# Side-chain swaps in a minibinder for an anaerobic benzoate catabolism regulator

The target is the anaerobic benzoate catabolism transcriptional regulator from Actinomycetota.

Target sequence: MSGNADREYVIRGPQSFGMALREFRLRRGLTQAELAKTSGLHRSYLSELERGSTTDAVRYLVLACRALDLEIVLRPREGARKNGA

Starting binder: SEEASRALLALLMAVYRKYRISKRDAQVFLLLLALAVDDPEELRRLVEEFRRFVDEEQERRRREAA

In silico complex, binder last:
């Protein structure tokens, strides 16, 4: 069976978003500083996001998606698209 | 697809306005665009459009507070 490298993270709020960011960053071997630099985020803000600090942006985006019967899913790109079904 | 990317942009803009998301927290929406859009040129255009929207929305909020 596949290992954790193929896991999908359903984003339900700031904590699941932060967990997904940290996991995928670490898999790439990146420090927070390196990811912040390439993504254009402030370093301190990225640290807060990974710790799951409450952010209205993630909370309200998830709420809006639920109202539209949508889910936000983060998954690693492995050279082929995966259907989450 | 370009249609899906524009739909995402529209959703992010709507959420930003409706819930009065801070300019600081808009960074999350920029990250989401970067994660969703593969074509660098398309990403650049969408980011520029979103940044203009944020600037206009911040100006509107300042005028409402006056």
């Amino acid at each position: 069976m596949s290992g954790n490298a193929d896991r999908e993270y359903v984003i339900r709020g700031p904590q699941s978003f932060g967990m997904a960011l940290r996991e995928f960053r670490l898999r790439r071997g990146l420090t927070q500083a390196e990811l912040a630099k390439t993504s254009g985020l402030h370093r301190s803000y990225l640290s807060e996001l990974e710790r799951g600090s409450t952010t209205d942006a993630v909370r309200y985006l998830v709420l809006a998606c639920r109202a539209l019967d949508l889910e936000i899913v983060l998954r690693p790109r492995e050279g082929a698209r995966k259907n989450g079904a | 697809s370009e249609e899906a990317s524009r739909a995402l942009l529209a959703l992010l803009m709507a959420v930003y306005r409706k819930y009065r998301i801070s300019k600081r927290d808009a960074q999350v929406f920029l990250l989401l665009l970067a994660l969703a859009v593969d074509d660098p040129e398309e990403l650049r255009r969408l980011v520029e459009e979103f940044r203009r929207f944020v600037d206009e929305e911040q100006e509107r909020r300042r005028r409402e507070a006056a």

All structures and outcomes here are computed predictions rather than measurements, and real binding may differ.

## Helix 1 and the ends of helix 2

The first candidate, V15M, is predicted to impair binding. In the starting design, V15 on binder helix 1 rests against target Y60 and L61. Methionine is also hydrophobic, but longer and more flexible, so it may fit this patch less neatly. The candidate cannot be placed reliably on the target, and valine stays.

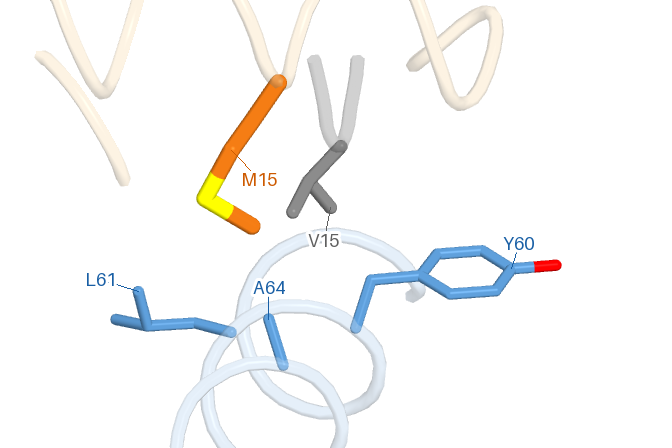
V15M beside target Y60, L61 and A64, with the old side chain in gray, the new one in orange and target residues in blue. These views use one predicted model apiece and draw its polar contacts as dashes; the discussion ignores those that don't recur across predictions.

Y19W/Q27P/D38W is inferior to the starting design by the score. Originally, binder Y19 touches target Y60, binder Q27 lies against target L41 and Y45, and binder D38 forms a salt bridge with target R77. No dependable arrangement emerges after the swaps. Proline may distort helix 2, and tryptophan cannot keep a salt bridge, but the effects cannot be separated.

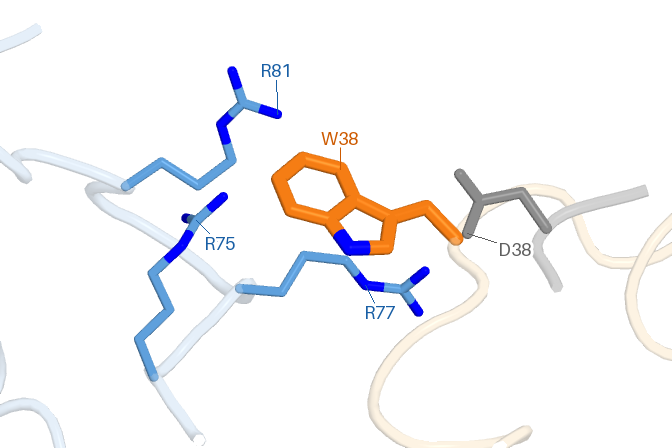
D38W with target R75, R77 and R81.

With V15W, computed binding goes down. A bulky indole replaces the compact valine next to target Y60 and L61, and the binder's placement again becomes uncertain. Together with the methionine result, this suggests that extra hydrophobic bulk does not suit the position.

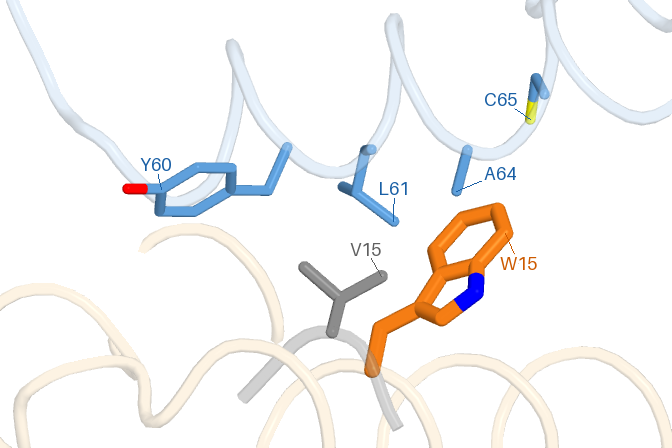
V15W with target Y60, L61, A64 and C65.

D38N leaves predicted binding essentially unchanged. In the binder loop after helix 2, the neutral amide gives up the salt bridge to target R77 and only grazes that residue. The charge pair therefore seems to contribute little, and the starting sequence remains the best design so far.

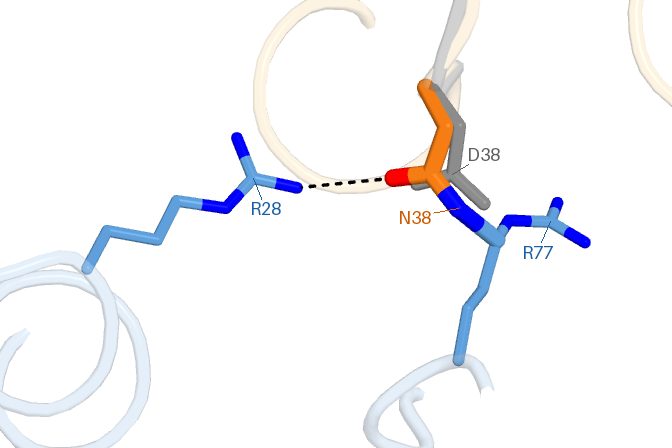
D38N with target R28 and R77, the old binder overlaid on the new pose.

## Helix 2 and its neighbors on helix 1

F29Y/A34Y/L35V is predicted to stabilize the complex, and all three swaps are carried forward. Binder Y29 keeps the ring contacts with target A57 and L61 and adds a hydrogen bond to the A57 backbone. Where alanine had no lasting contact, binder Y34 lies against target T38 and S39, hydrogen bonds to the T38 backbone, and bonds through its own backbone to target R28. Binder residue 35 trades a faint touch on target L74 for contact with target L21.

Elsewhere, binder L11 and L32 gain contacts with target I72 and F17, respectively, and the binder V37 backbone bonds to target R28. Binder I21 loses target D56 and A57, and binder R24 loses its salt bridge to target E48. The gains apparently outweigh these losses, though this candidate alone credits no single swap.

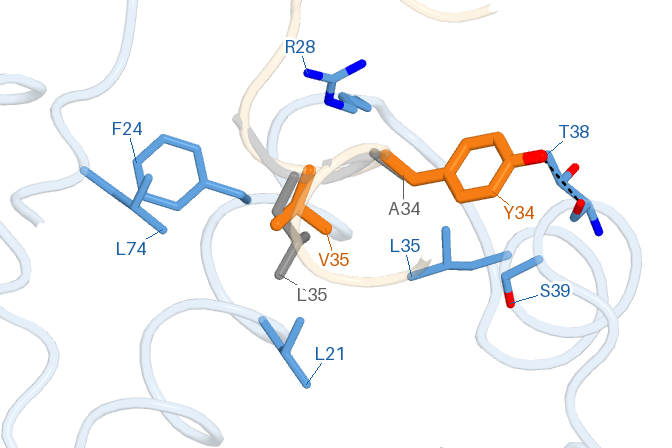
L35V and A34Y with target L21, F24, R28, L35, T38, S39 and L74, the old binder overlaid on the new pose.

A4L is about level by the score with the best design so far and is not kept. Near the start of binder helix 1, alanine only brushes target A85, and leucine finds no steady partner. Small contact gains and losses elsewhere may offset one another.

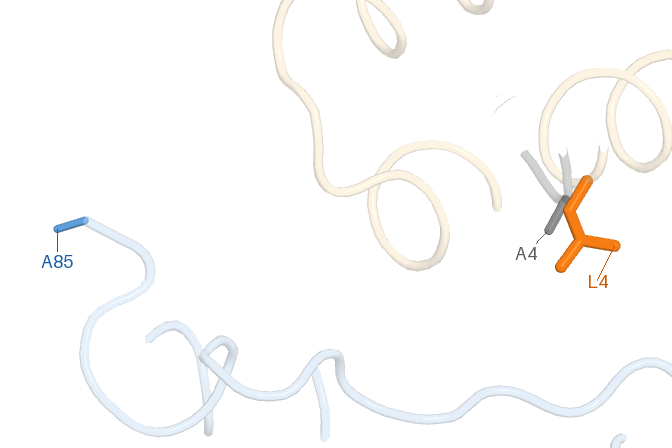
A4L with target A85.

L31K is predicted to impair binding severely. Binder L31, in the middle of helix 2, sits among target L21, L35, L41 and L46, whereas the lysine variant has no reliable placement. The likely cause is the cost of burying a charge among leucines, which offer nothing to replace its surrounding water.

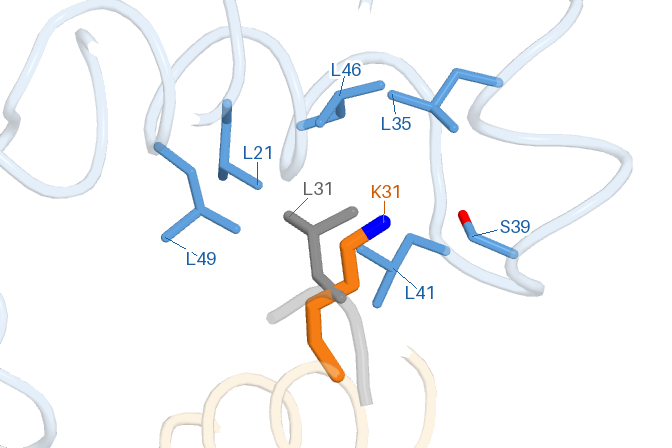
L31K with target L21, L35, S39, L41, L46 and L49.

Predicted binding is reduced by V15L. Valine touches both target Y60 and L61, but leucine retains only L61, and binder L12 and Y29 lose their own contacts with that residue. All three replacements tried at position 15 are larger than valine and fare worse, which suggests that a compact side chain lets its neighbors settle against the target.

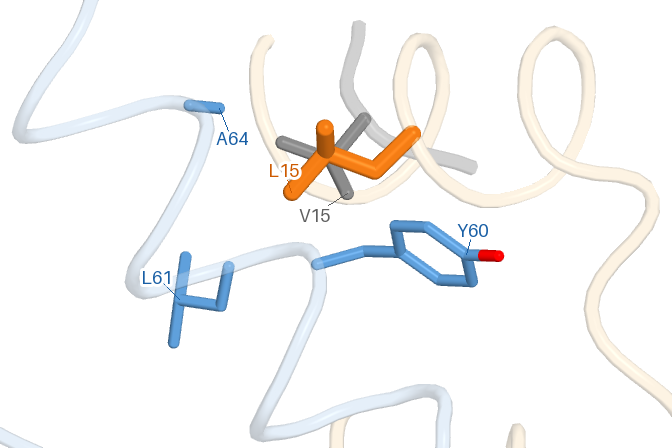
V15L with target Y60, L61 and A64.

The reversion Y29F is predicted to destabilize the complex. Phenylalanine still lies against target A57 and L61 but lacks the hydroxyl that bonds to the A57 backbone. The bond between the binder V37 backbone and target R28 also disappears. Because this candidate isolates one of the three retained swaps, it supports a contribution from the tyrosine hydroxyl, and Y29 stays.

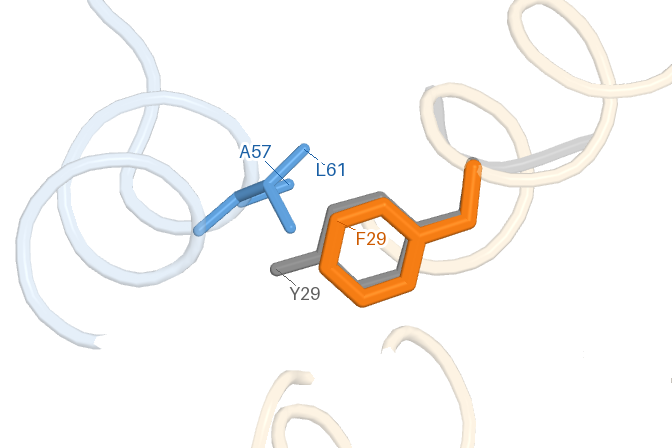
Y29F with target A57 and L61.

## The target's leucine cluster and its surroundings

For L11V/L31F/D38N, computed binding falls. Shortening binder L11 removes its contact with target I72 and leaves little with L61. Binder F31 keeps target L21 and L41 but exchanges L35 and L46 for F17 and S39. Binder D38, which pairs with target R28 in the best design so far, becomes an asparagine hydrogen bonded to target R77. Binder Y34 also loses its hold on target T38. Any of these changes could contribute to the decline.

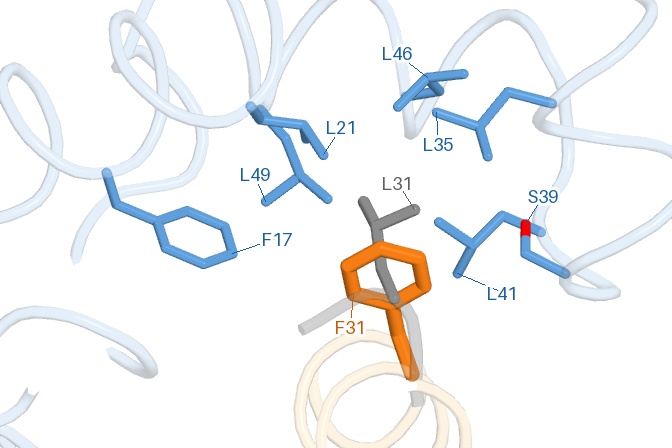
L31F with target F17, L21, L35, S39, L41, L46 and L49.

D25T/L31Y/D38E is inferior by the score. Binder T25 touches target A57 and removes a negative charge close to target D56. Binder Y31 loses target L41 but reaches L49 and hydrogen bonds to E50, while the salt bridge from binder residue 38 moves from target R28 to R77. Several of these changes look favorable, so the contacts do not readily explain the result.

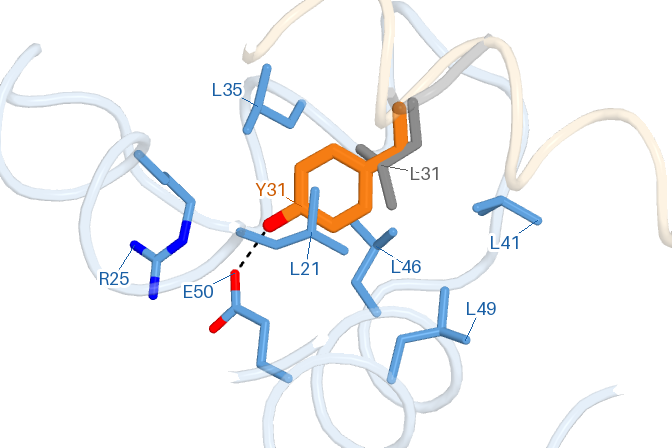
L31Y with target L21, R25, L35, L41, L46, L49 and E50.

With D25Q/Y29F/L31W, predicted binding is sharply reduced. Binder Q25 relieves the like-charge pairing with target D56 and bonds to the target A57 backbone, while binder F29 loses its bond to that backbone. Binder W31 gives up target L35 and L46 for F17 and S39. The binder shifts, and its Y34 loses the hydrogen bonds to target R28 and T38. The large indole may displace helix 2, but Y29F is already unfavorable alone.

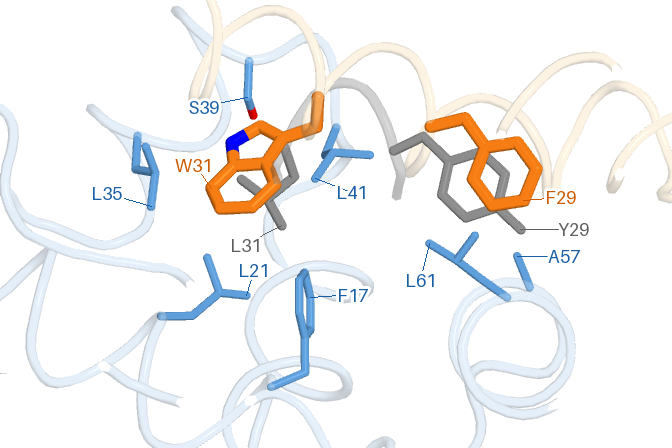
L31W and Y29F with target F17, L21, L35, S39, L41, A57 and L61.

## The connecting loop and the three binder helices

I21L is predicted to improve binding and is carried forward. In the loop between binder helices 1 and 2, leucine keeps isoleucine's contact with target Y60 and also reaches D56. Binder D25 and Q27 gain hydrogen bonds to the backbones of target A57 and S39, respectively, although binder V28 and Y34 lose some contacts. Moving the side chain's branch point may let the start of helix 2 seat more favorably.

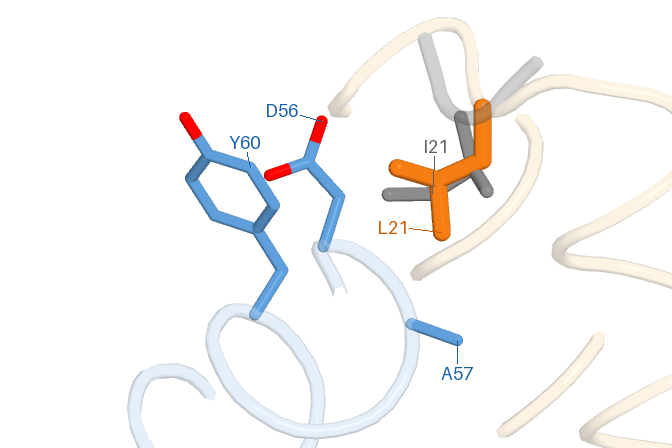
I21L with target D56, A57 and Y60.

A4L, now made in the design carrying I21L, is superior by the score and is retained. Alanine has no steady partner, while leucine lightly brushes R81, K82, N83 and A85 in the target's tail. The binder L31 backbone also gains a hydrogen bond to target S39. The faint tail contacts explain little, and the earlier neutral result suggests that this swap's value depends on the rest of the binder.

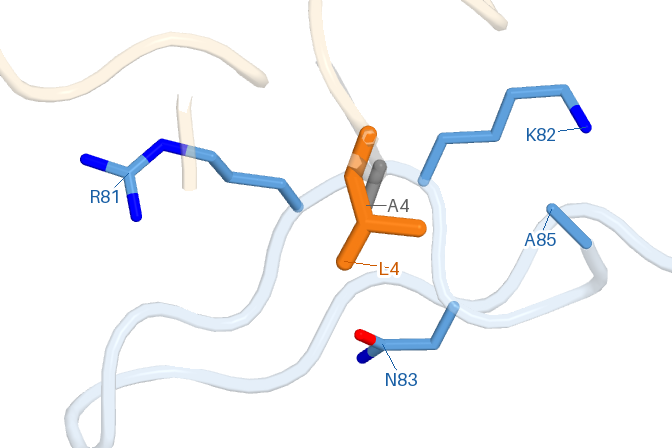
A4L with target R81, K82, N83 and A85.

E42D makes no appreciable difference to computed binding and is not adopted. On binder helix 3, glutamate has only a glancing contact with target R81. Aspartate keeps the charge but has no steady contact, consistent with a peripheral position.

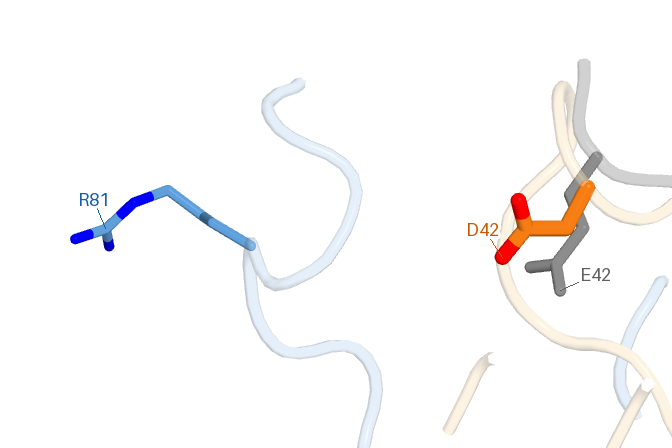
E42D with target R81.

L30F is predicted to destabilize the complex. Binder L30 rests against target S39, whereas phenylalanine finds no lasting partner. Binder Q27 and L31 also lose their hydrogen bonds with target S39, so the rigid ring may disturb this small polar network. Leucine stays.

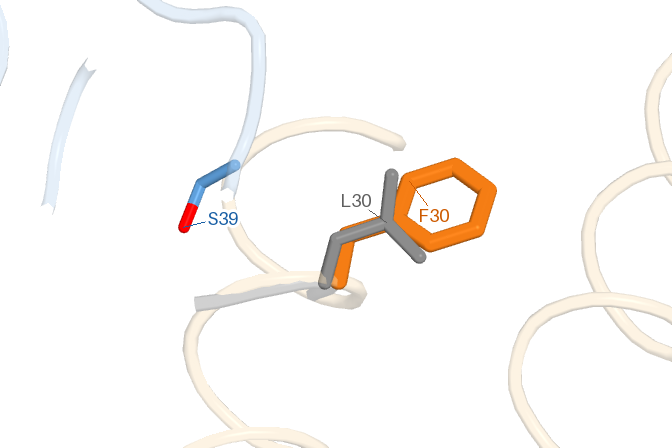
L30F with target S39.

Computed binding drops steeply with L4Y/D25F/L31Q. Beforehand, binder L4 skims the target's tail, binder D25 bonds to the target A57 backbone, and binder L31 sits among target L21, L35, S39 and L41. The candidate yields no trustworthy arrangement. A polar glutamine among leucines is a plausible cause, echoing L31K, but the other swaps may share responsibility.

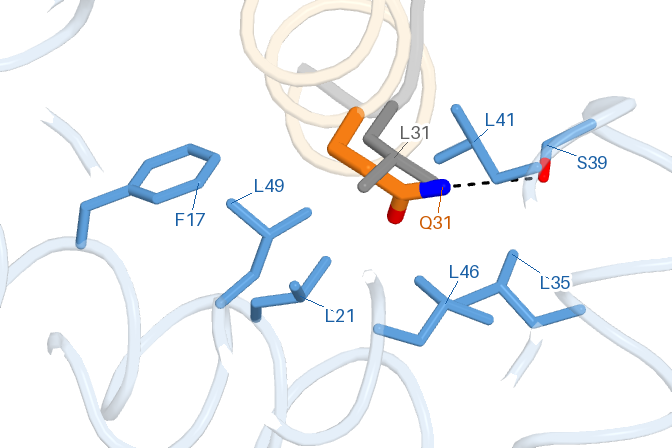
L31Q with target F17, L21, L35, S39, L41, L46 and L49.

## The complete interface

The best design overall carries A4L/I21L/F29Y/A34Y/L35V. It is far superior to the start by the score, and its interface is predicted with confidence.

Final binder: SEELSRALLALLMAVYRKYRLSKRDAQVYLLLLYVAVDDPEELRRLVEEFRRFVDEEQERRRREAA

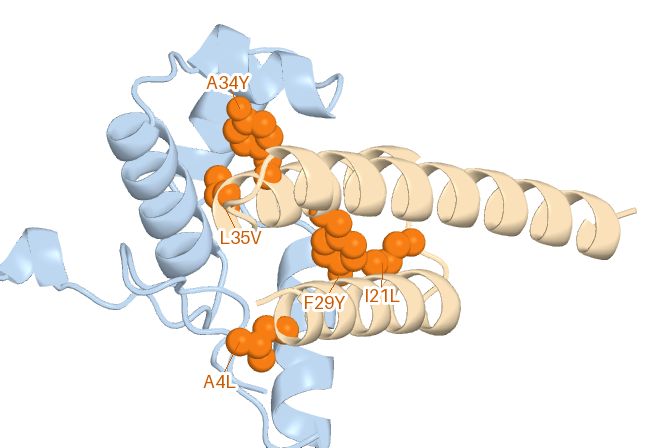
The whole final complex, with the target in pale blue, the binder in pale orange and side chains that differ from the start as orange spheres.

The predictions favor a binder with closely fitted hydrophobic side chains, bordered by hydrogen bonds to the target backbone. At binder position 31, they favor leucine against target L21, L35 and L41. Lysine there is strongly disfavored, and every candidate with an aromatic residue or glutamine there also does worse, though always alongside other swaps. Against target Y60 and L61, a compact valine is preferred at binder position 15, with leucine in the loop at 21.

Tyrosine is favored at binder position 29, where it combines ring contacts with a bond to the target A57 backbone. Binder Y34 and V35 extend the interface toward target F24, R28 and T38, although their separate contributions are untested. Leucine is preferred to phenylalanine at binder position 30, beside target S39, while leucine at 4 helps only in the design carrying I21L. Conservative swaps at binder positions 38 and 42 matter little when tested alone. Above all, the predictions argue against a charge in the target's leucine cluster, extra bulk at binder positions 15 and 30, and loss of the binder Y29 hydroxyl.